# Antibody edits against Aldolase FrzH

Target, Aldolase FrzH (residues written without a prefix): MAKHITSSEYDAVIATAYCYVEAMEKGSSKRAKEGFHPDGGIYGYVDGEFKGGSISNLFDFLDQSPEGHKIKAHLDVIAMTPTTAIVKTEVEMNPPETDYTDFLGMVKIDGKWQIVSKIFHSYPR

Starting antibody Fv (heavy chain H: and light chain L:, each numbered sequentially): VH: EVQLVESGGGLVQPKGSLKLSCAASGFTFSKYGYNWVRQAPGKGLEWVARISTWFKKIVTYYADSVKDRFTISRDDSQSMLYLQMNNLKTEDTAMYYCVRQKYQYWGQGTSVTVSS VL: DIQMTQSPASLSASVGETVTITCRASGNKEGYAAWFQQKQGKSPQLLVYNDNNLADGVPSRFSGSGSGTQYSLKINSLQPEDFGSYYCQHYSDPQYTFGGGTKLEIK

Co-folded model of the target and the binder:
Amino acid sequence: MAKHITSSEYDAVIATAYCYVEAMEKGSSKRAKEGFHPDGGIYGYVDGEFKGGSISNLFDFLDQSPEGHKIKAHLDVIAMTPTTAIVKTEVEMNPPETDYTDFLGMVKIDGKWQIVSKIFHSYPR
Amino acid sequence: EVQLVESGGGLVQPKGSLKLSCAASGFTFSKYGYNWVRQAPGKGLEWVARISTWFKKIVTYYADSVKDRFTISRDDSQSMLYLQMNNLKTEDTAMYYCVRQKYQYWGQGTSVTVSS
Amino acid sequence: DIQMTQSPASLSASVGETVTITCRASGNKEGYAAWFQQKQGKSPQLLVYNDNNLADGVPSRFSGSGSGTQYSLKINSLQPEDFGSYYCQHYSDPQYTFGGGTKLEIK
Repeated sequence: MAKHITSSEYDAVIATAYCYVEAMEKGSSKRAKEGFHPDGGIYGYVDGEFKGGSISNLFDFLDQSPEGHKIKAHLDVIAMTPTTAIVKTEVEMNPPETDYTDFLGMVKIDGKWQIVSKIFHSYPR
Repeated sequence: EVQLVESGGGLVQPKGSLKLSCAASGFTFSKYGYNWVRQAPGKGLEWVARISTWFKKIVTYYADSVKDRFTISRDDSQSMLYLQMNNLKTEDTAMYYCVRQKYQYWGQGTSVTVSS
Repeated sequence: DIQMTQSPASLSASVGETVTITCRASGNKEGYAAWFQQKQGKSPQLLVYNDNNLADGVPSRFSGSGSGTQYSLKINSLQPEDFGSYYCQHYSDPQYTFGGGTKLEIK
């Protein structure tokens, strides 16, 4: 049985996740739209209240954010199949002084990896 | 093209009130955050207030000099940004600019004079 | 509140010279700087954001830098149209703070 997940596939998944990280750093939805599927979703708690819905909520948030988010990020591929992946993204952001742990759900569609879900937890400092 | 047009400035007495408006066109208003920035005659720029949304909820921030006296608000259905200014002081005299978040686009300003 | 100390307050230079304007944020609050040009009677225009990114349409003779709480705008090979006032802006959540400004006069 041939190996069905190559090192280049792991690299492609990480490169797609960096579309999200770079969008957060720039405070702009432009780069995020290159990595996210337009039908994607975002889910998590903000100030104890559940938020969930279309990924357009993230795009609007990014376009309404101040410029100049400094980010340190660490990305791990924690699960992968030939057509699916889960990437854990640890984000340290300043400003604002908030950290995130994200789980990015990804699917390979027509040869391209796309993020279809962001599930997040925020850590206000 | 992207346009921001302020209105509602004028002459007002100390302790009075005034409401500024900013009409936006040429882009989808609801997708952006906004700021008010002011400039006293012959002086530098001063940030006044910021408004944004997250999952349709309004989030606002104010400079300490205007906190509890000014209220920034938005009407996404009318593409309008507002600044309600209460208990005005002579030091509030300035040109007031409507600014889209990221500061790429500024209106031309509306002048407010607070004088007895 | 964050204070931004911008220097110099005024500057005279000749066409073709290189000038540097600096800003320093008070305390230990790190953040990002932006730089604006304002010509007399006009609204400010964004030059640089996120310390060192040029805004669209800004000539490459403008450059920004930042480290810690110190930020700089450099203008190489000054042109006559560069006359005007320059402001730094610091963002440290949730505050925006402008520097006091630098009036650049062309000799």

All structures and effects on binding described here come from computation, and none from experiment.

## Trial 1: H:Y32K/L:Y49N/L:D51S/L:Y91F

Q: What does H:Y32K/L:Y49N/L:D51S/L:Y91F do to the starting design?

A: It is predicted to be tolerated, leaving the parent sequence in place. L:Ser51 loses the aspartate's salt bridge to Lys70, but L:Glu30 forms one, perhaps compensating. L:Asn49 adds a hydrogen bond to Glu67. L:Phe91 meets Pro66 and Pro95 as tyrosine does, and H:Lys32 only grazes Gln64.

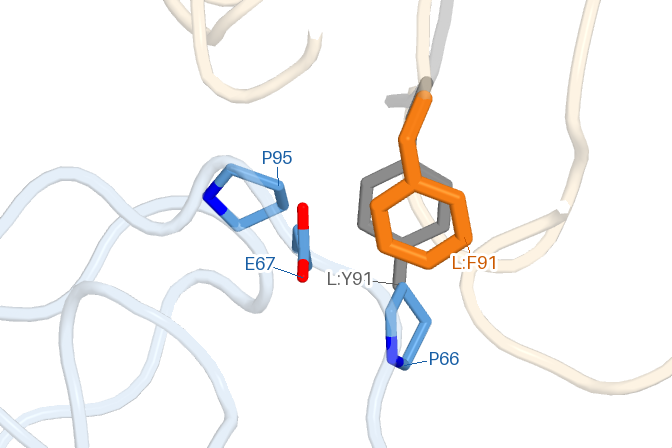
L:Y91F near Pro66, Glu67 and Pro95, with the old side chain gray, the new one orange and target residues blue. Throughout, dashed lines are the polar contacts of just the one model drawn; the text goes by what most predictions agree on, which may be fewer bonds.

## Trial 2: H:F55T/L:Y49D

Q: How does H:F55T/L:Y49D fare?

A: It underperforms badly in silico, with no reliable binding position to inspect. In the parent sequence, H:Phe55 in CDR-H2 lies against Ile42, Lys51, Gly52 and Asn57, a surface threonine is probably too small to cover. Aspartate at framework position L:49 could also repel Glu67.

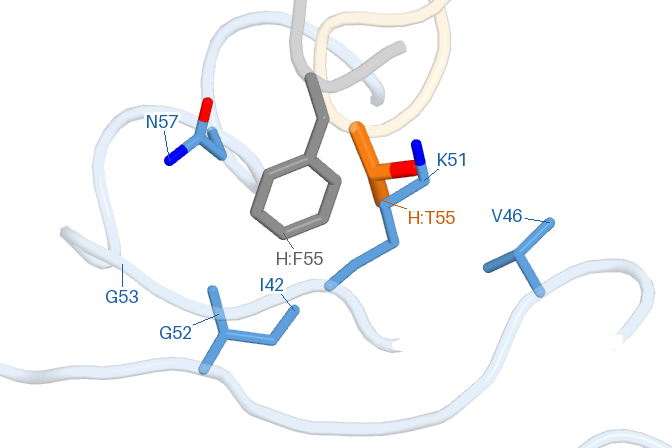
H:F55T, overlaid on the parent sequence's pose, near Ile42, Val46, Lys51, Gly52 and Asn57.

## Trial 3: H:W54F/H:Y103K

Q: What follows from H:W54F/H:Y103K?

A: The modelled interface improves, and this becomes the parent sequence. H:Phe54 keeps tryptophan's hydrophobic contacts with Val46 and Phe61 while trading Asn57 for Lys51. In CDR-H3, H:Lys103 hydrogen-bonds to Glu67 through its backbone, where tyrosine has no lasting contact. Either edit could be responsible.

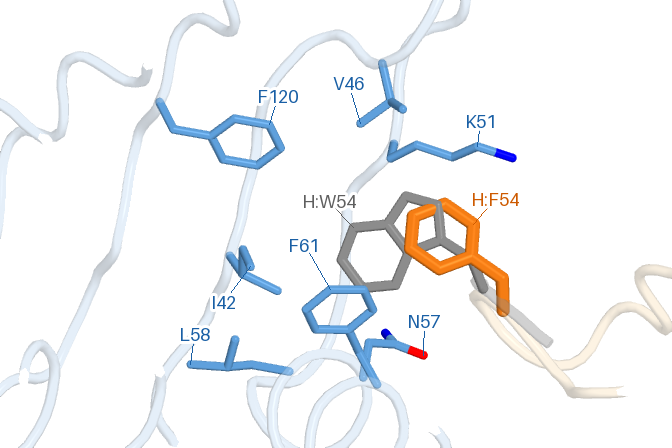
H:W54F among Val46, Lys51, Asn57 and Phe61.

## Trial 4: H:F55A/L:Y49I/L:N50F/L:Y96S

Q: What is the effect of H:F55A/L:Y49I/L:N50F/L:Y96S?

A: The modelled interaction gets weaker. H:Ala55 gives up the ring's contacts, L:Ile49 only brushes Glu67, and L:Ser96 loses a faint touch on Pro66. L:Phe50 moves from Glu67 to Gly68, His69 and Lys70, apparently displacing L:Tyr32. The salt bridge between L:Lys29 and Glu97 also disappears.

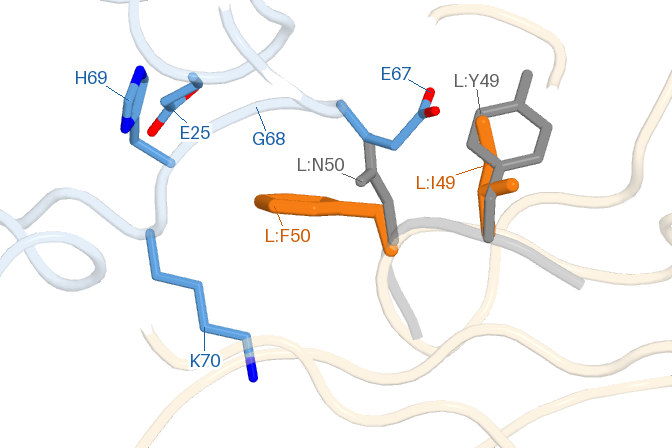
L:N50F/L:Y49I beside Glu67, Gly68, His69 and Lys70.

## Trial 5: H:S52M/H:Q101T/L:G31S/L:Y91F

Q: How does H:S52M/H:Q101T/L:G31S/L:Y91F compare with the parent sequence?

A: It outperforms the parent sequence in silico and replaces it. Where serine hardly reaches Gln64, the longer, nonpolar H:Met52 rests against both Phe61 and Gln64. H:Thr101 turns glancing contacts into a firmer one with Pro66. L:Ser31 keeps the backbone hydrogen bond to Lys70, and L:Phe91 stays against Pro66 and Pro95. Closer heavy-chain packing is a plausible cause, though no edit is tested alone.

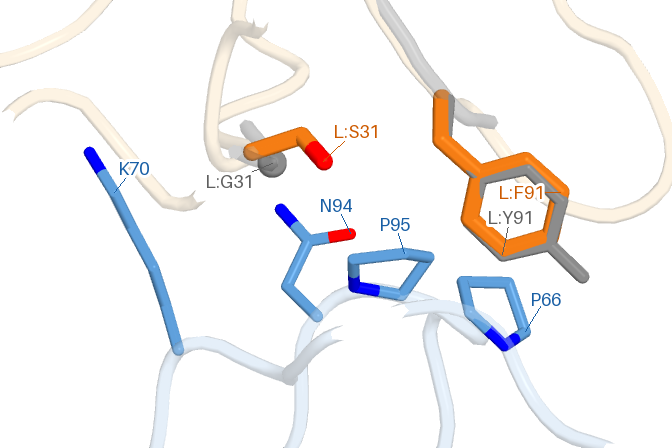
L:Y91F/L:G31S with Pro66, Lys70, Asn94 and Pro95.

## Trial 6: H:K31H/H:F55L

Q: Where does H:K31H/H:F55L lead?

A: The predicted effect is negative. H:His31, like lysine, just skims Asp63 and Gln64. H:Leu55 exchanges Ile42 for Phe120, while H:Phe54 picks up both. The light chain loses the L:Ser31 bond to Lys70 and the L:Phe91 contact with Pro95, suggesting that the whole antibody sits differently.

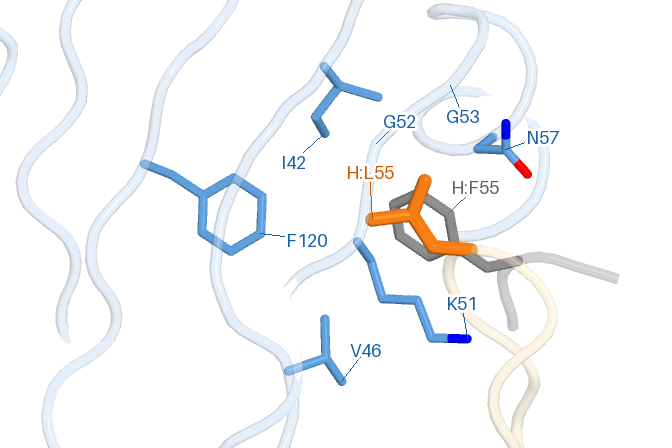
H:F55L among Ile42, Lys51, Gly52, Asn57 and Phe120.

## Trial 7: H:F55Y/L:Y49E

Q: What happens with H:F55Y/L:Y49E?

A: The modelled interface deteriorates. H:Tyr55 retains Lys51 and Asn57 but loses Ile42 and Gly52, perhaps because its hydroxyl suits that nonpolar spot poorly. L:Glu49 brings a negative charge close to Glu67, and H:Thr101 loses its hold on Pro66.

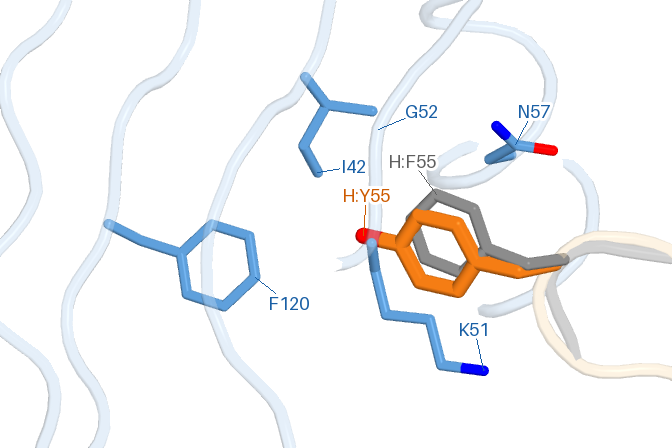
H:F55Y near Ile42, Lys51, Gly52 and Asn57.

## Trial 8: H:F55L/L:E30D

Q: What comes of H:F55L/L:E30D?

A: It is predicted to be damaging. L:Asp30 in CDR-L1 keeps a backbone bond to Asn94 and gains a salt bridge to Lys70. However, H:Leu55 again swaps Ile42 for Phe120, with the same light-chain losses as in trial 6. The repetition points to leucine as the likely cause.

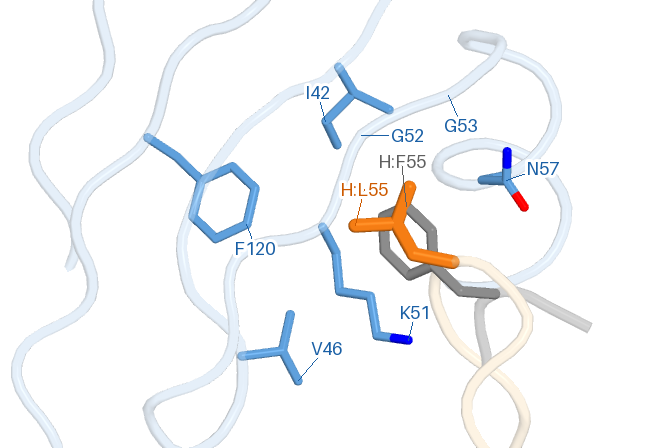
H:F55L with Ile42, Val46, Lys51, Gly52, Asn57 and Phe120.

## Trial 9: H:S30N/H:R50K/H:F55L/H:K102R

Q: How does the design respond to H:S30N/H:R50K/H:F55L/H:K102R?

A: The modelled interaction gets much weaker. H:Lys102 in the parent sequence hydrogen-bonds to the backbones of Gly27, Leu62 and Ser65. Arginine keeps only the Gly27 bond, so its broad, flat tip may fit less well than lysine's compact amine. H:Asn30 loses a backbone bond to Gln64, H:Lys50 drops a marginal Pro66 contact, and H:Leu55 again misses Ile42.

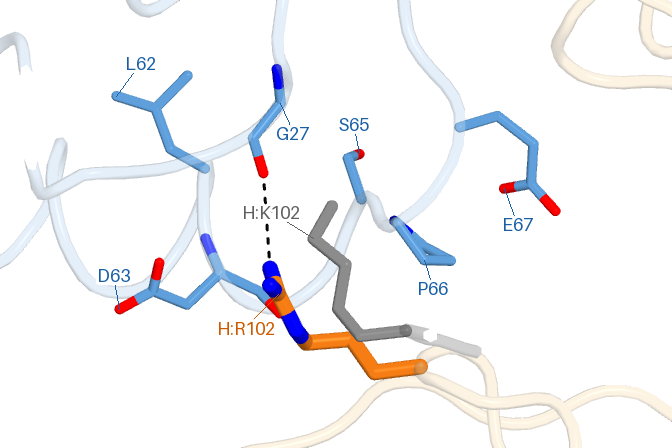
H:K102R near Gly27, Leu62, Asp63, Ser65 and Pro66.

## Trial 10: H:T53I/L:F91L

Q: What does H:T53I/L:F91L change?

A: The predicted effect is about neutral, so the parent sequence stays. H:Ile53 preserves the backbone bond to Gln64 and adds packing against it. L:Leu91 in CDR-L3 leaves Pro66 and Pro95 for Glu67, whose backbone gains a bond from H:Lys102. Gains and losses may cancel.

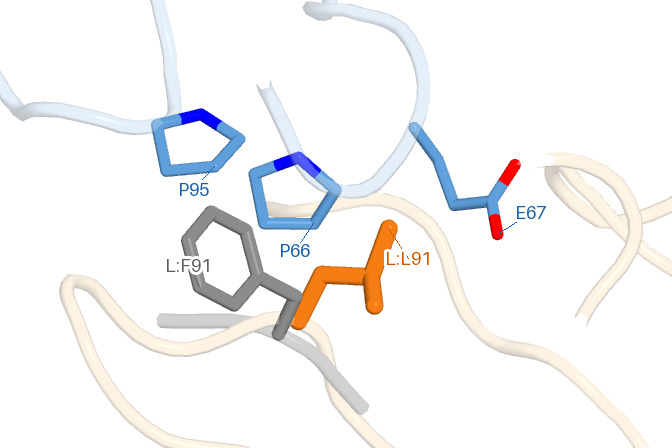
L:F91L beside Pro66, Glu67 and Pro95.

## Trial 11: H:S30N/H:Y32N/H:T101L/L:Y32N

Q: How does H:S30N/H:Y32N/H:T101L/L:Y32N perform?

A: It roughly matches the parent sequence in silico and is not adopted. H:Asn30 loses the Gln64 bond, H:Leu101 leaves Pro66, and H:Asn32 remains peripheral. L:Asn32 gives up tyrosine's contacts with Glu25 and His69 but bonds to the Gly68 backbone and still meets Lys70. The contacts do not explain why these losses cost so little.

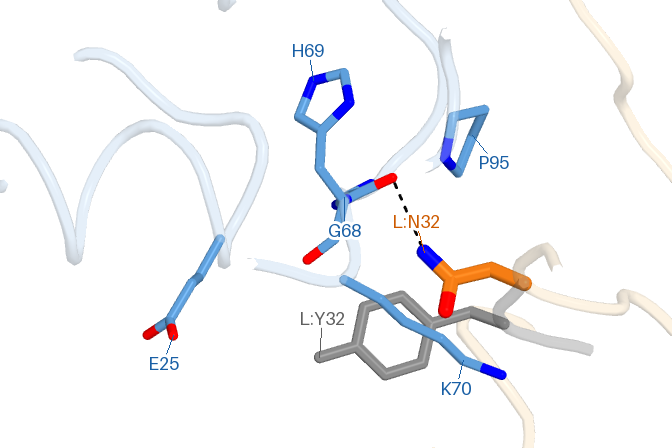
L:Y32N with Glu25, Gly68, His69 and Lys70.

## Trial 12: H:F54D/H:K103G

Q: What results from H:F54D/H:K103G?

A: The variant underperforms in silico. H:Asp54 forms a salt bridge with Lys51 but abandons Val46 and Phe61, and an ion pair probably cannot repay leaving that hydrophobic surface uncovered. Neither lysine nor glycine at H:103 holds a stable contact here, though glycine may loosen the loop.

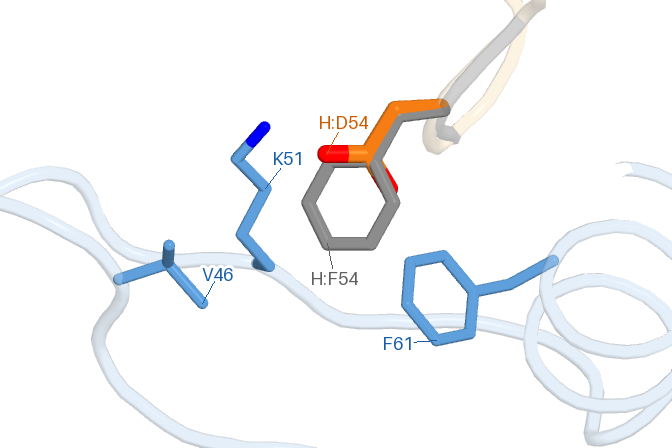
H:F54D near Val46, Lys51 and Phe61.

## Trial 13: H:R50F/H:F55H

Q: What does H:R50F/H:F55H do?

A: Its predicted effect is negative. H:Phe50 sits more firmly on Pro66 than arginine does, and H:His55 adds a hydrogen bond to Asn57. Yet the smaller, more polar ring loses Ile42, which may matter more.

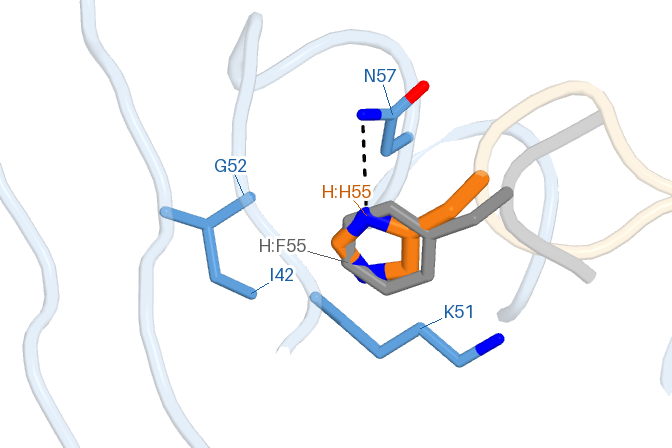
H:F55H beside Ile42, Lys51, Gly52 and Asn57.

## Trial 14: H:T53I/H:K57E

Q: How does H:T53I/H:K57E turn out?

A: It is predicted to be advantageous and becomes the parent sequence. Lysine at H:57 has no lasting partner, whereas glutamate forms a salt bridge with Lys51, despite nearby Glu49. H:Ile53 again lies against Gln64, and H:Lys31 gains a backbone bond to that residue. The charge reversal is an appealing explanation, but trial 10 pairs H:T53I with another edit, so the credit cannot be divided.

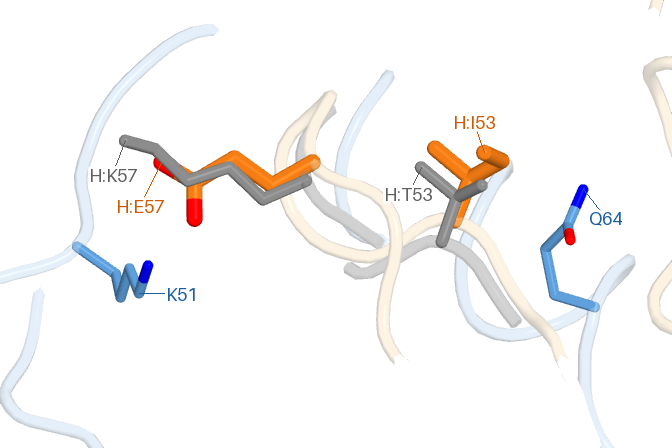
H:K57E/H:T53I with Lys51 and Gln64.

## Trial 15: H:I53Q/H:F55N/H:K102W/L:F91W

Q: What is the outcome of H:I53Q/H:F55N/H:K102W/L:F91W?

A: The modelled interface deteriorates sharply, and the antibody cannot be placed with confidence. Tryptophan at H:102 cannot reproduce lysine's hydrogen bonds to the backbones of Gly27, Leu62, Ser65 and Pro66. H:Asn55 and H:Gln53 replace nonpolar side chains with polar ones, and L:Trp91 may crowd Pro66 and Pro95. Any of these could contribute.

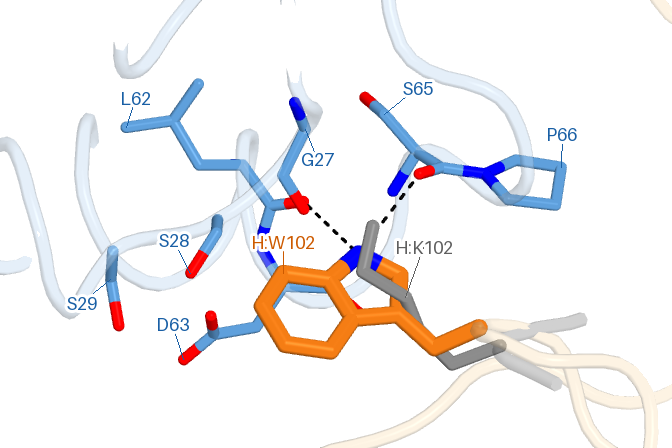
H:K102W, overlaid on the parent sequence's pose, near Gly27, Leu62, Asp63, Ser65 and Pro66.

## The resulting design

The best design overall comes from trial 14 and carries H:S52M/H:T53I/H:W54F/H:K57E/H:Q101T/H:Y103K/L:G31S/L:Y91F. It far outperforms the starting design in silico, with a confidently predicted interface.

Its sequence: VH: EVQLVESGGGLVQPKGSLKLSCAASGFTFSKYGYNWVRQAPGKGLEWVARIMIFFKEIVTYYADSVKDRFTISRDDSQSMLYLQMNNLKTEDTAMYYCVRTKKQYWGQGTSVTVSS VL: DIQMTQSPASLSASVGETVTITCRASGNKESYAAWFQQKQGKSPQLLVYNDNNLADGVPSRFSGSGSGTQYSLKINSLQPEDFGSYYCQHFSDPQYTFGGGTKLEIK

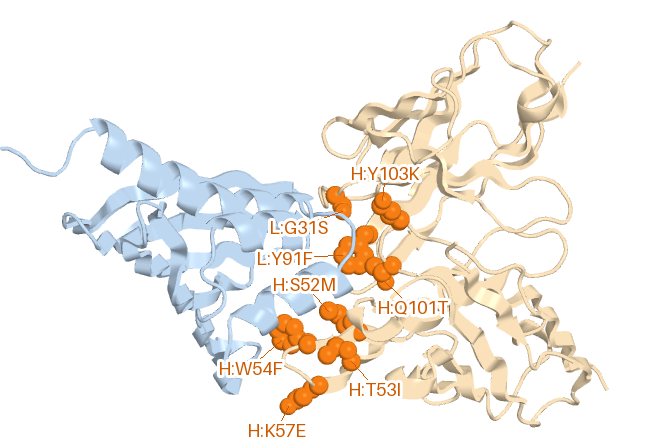
The final complex, with the target pale blue, the antibody pale orange and side chains that differ from the start as orange spheres.

## What FrzH wants from a binder

The predictions favor nonpolar CDR-H2 side chains over the patch formed by Ile42, Val46 and Phe61: phenylalanine at H:54 and H:55, supported by methionine at H:52. Every variant replacing H:Phe55 underperforms, although each also carries other edits. Beside this patch, glutamate at H:57 pairs with Lys51, while H:Ile53 and CDR-H1 hold Gln64 through backbone hydrogen bonds.

Along the target loop from Ser65 to Lys70, the models favor lysine at H:102 to bond with exposed backbone. H:Thr101 and L:Phe91 cover the prolines, and L:Tyr32 and L:Asp51 engage Lys70, but these positions appear more forgiving.

The predictions argue against bulkier residues at H:102, an acid at L:49 facing Glu67, and giving up hydrophobic contact at H:54 or H:55 for a salt bridge or hydrogen bond.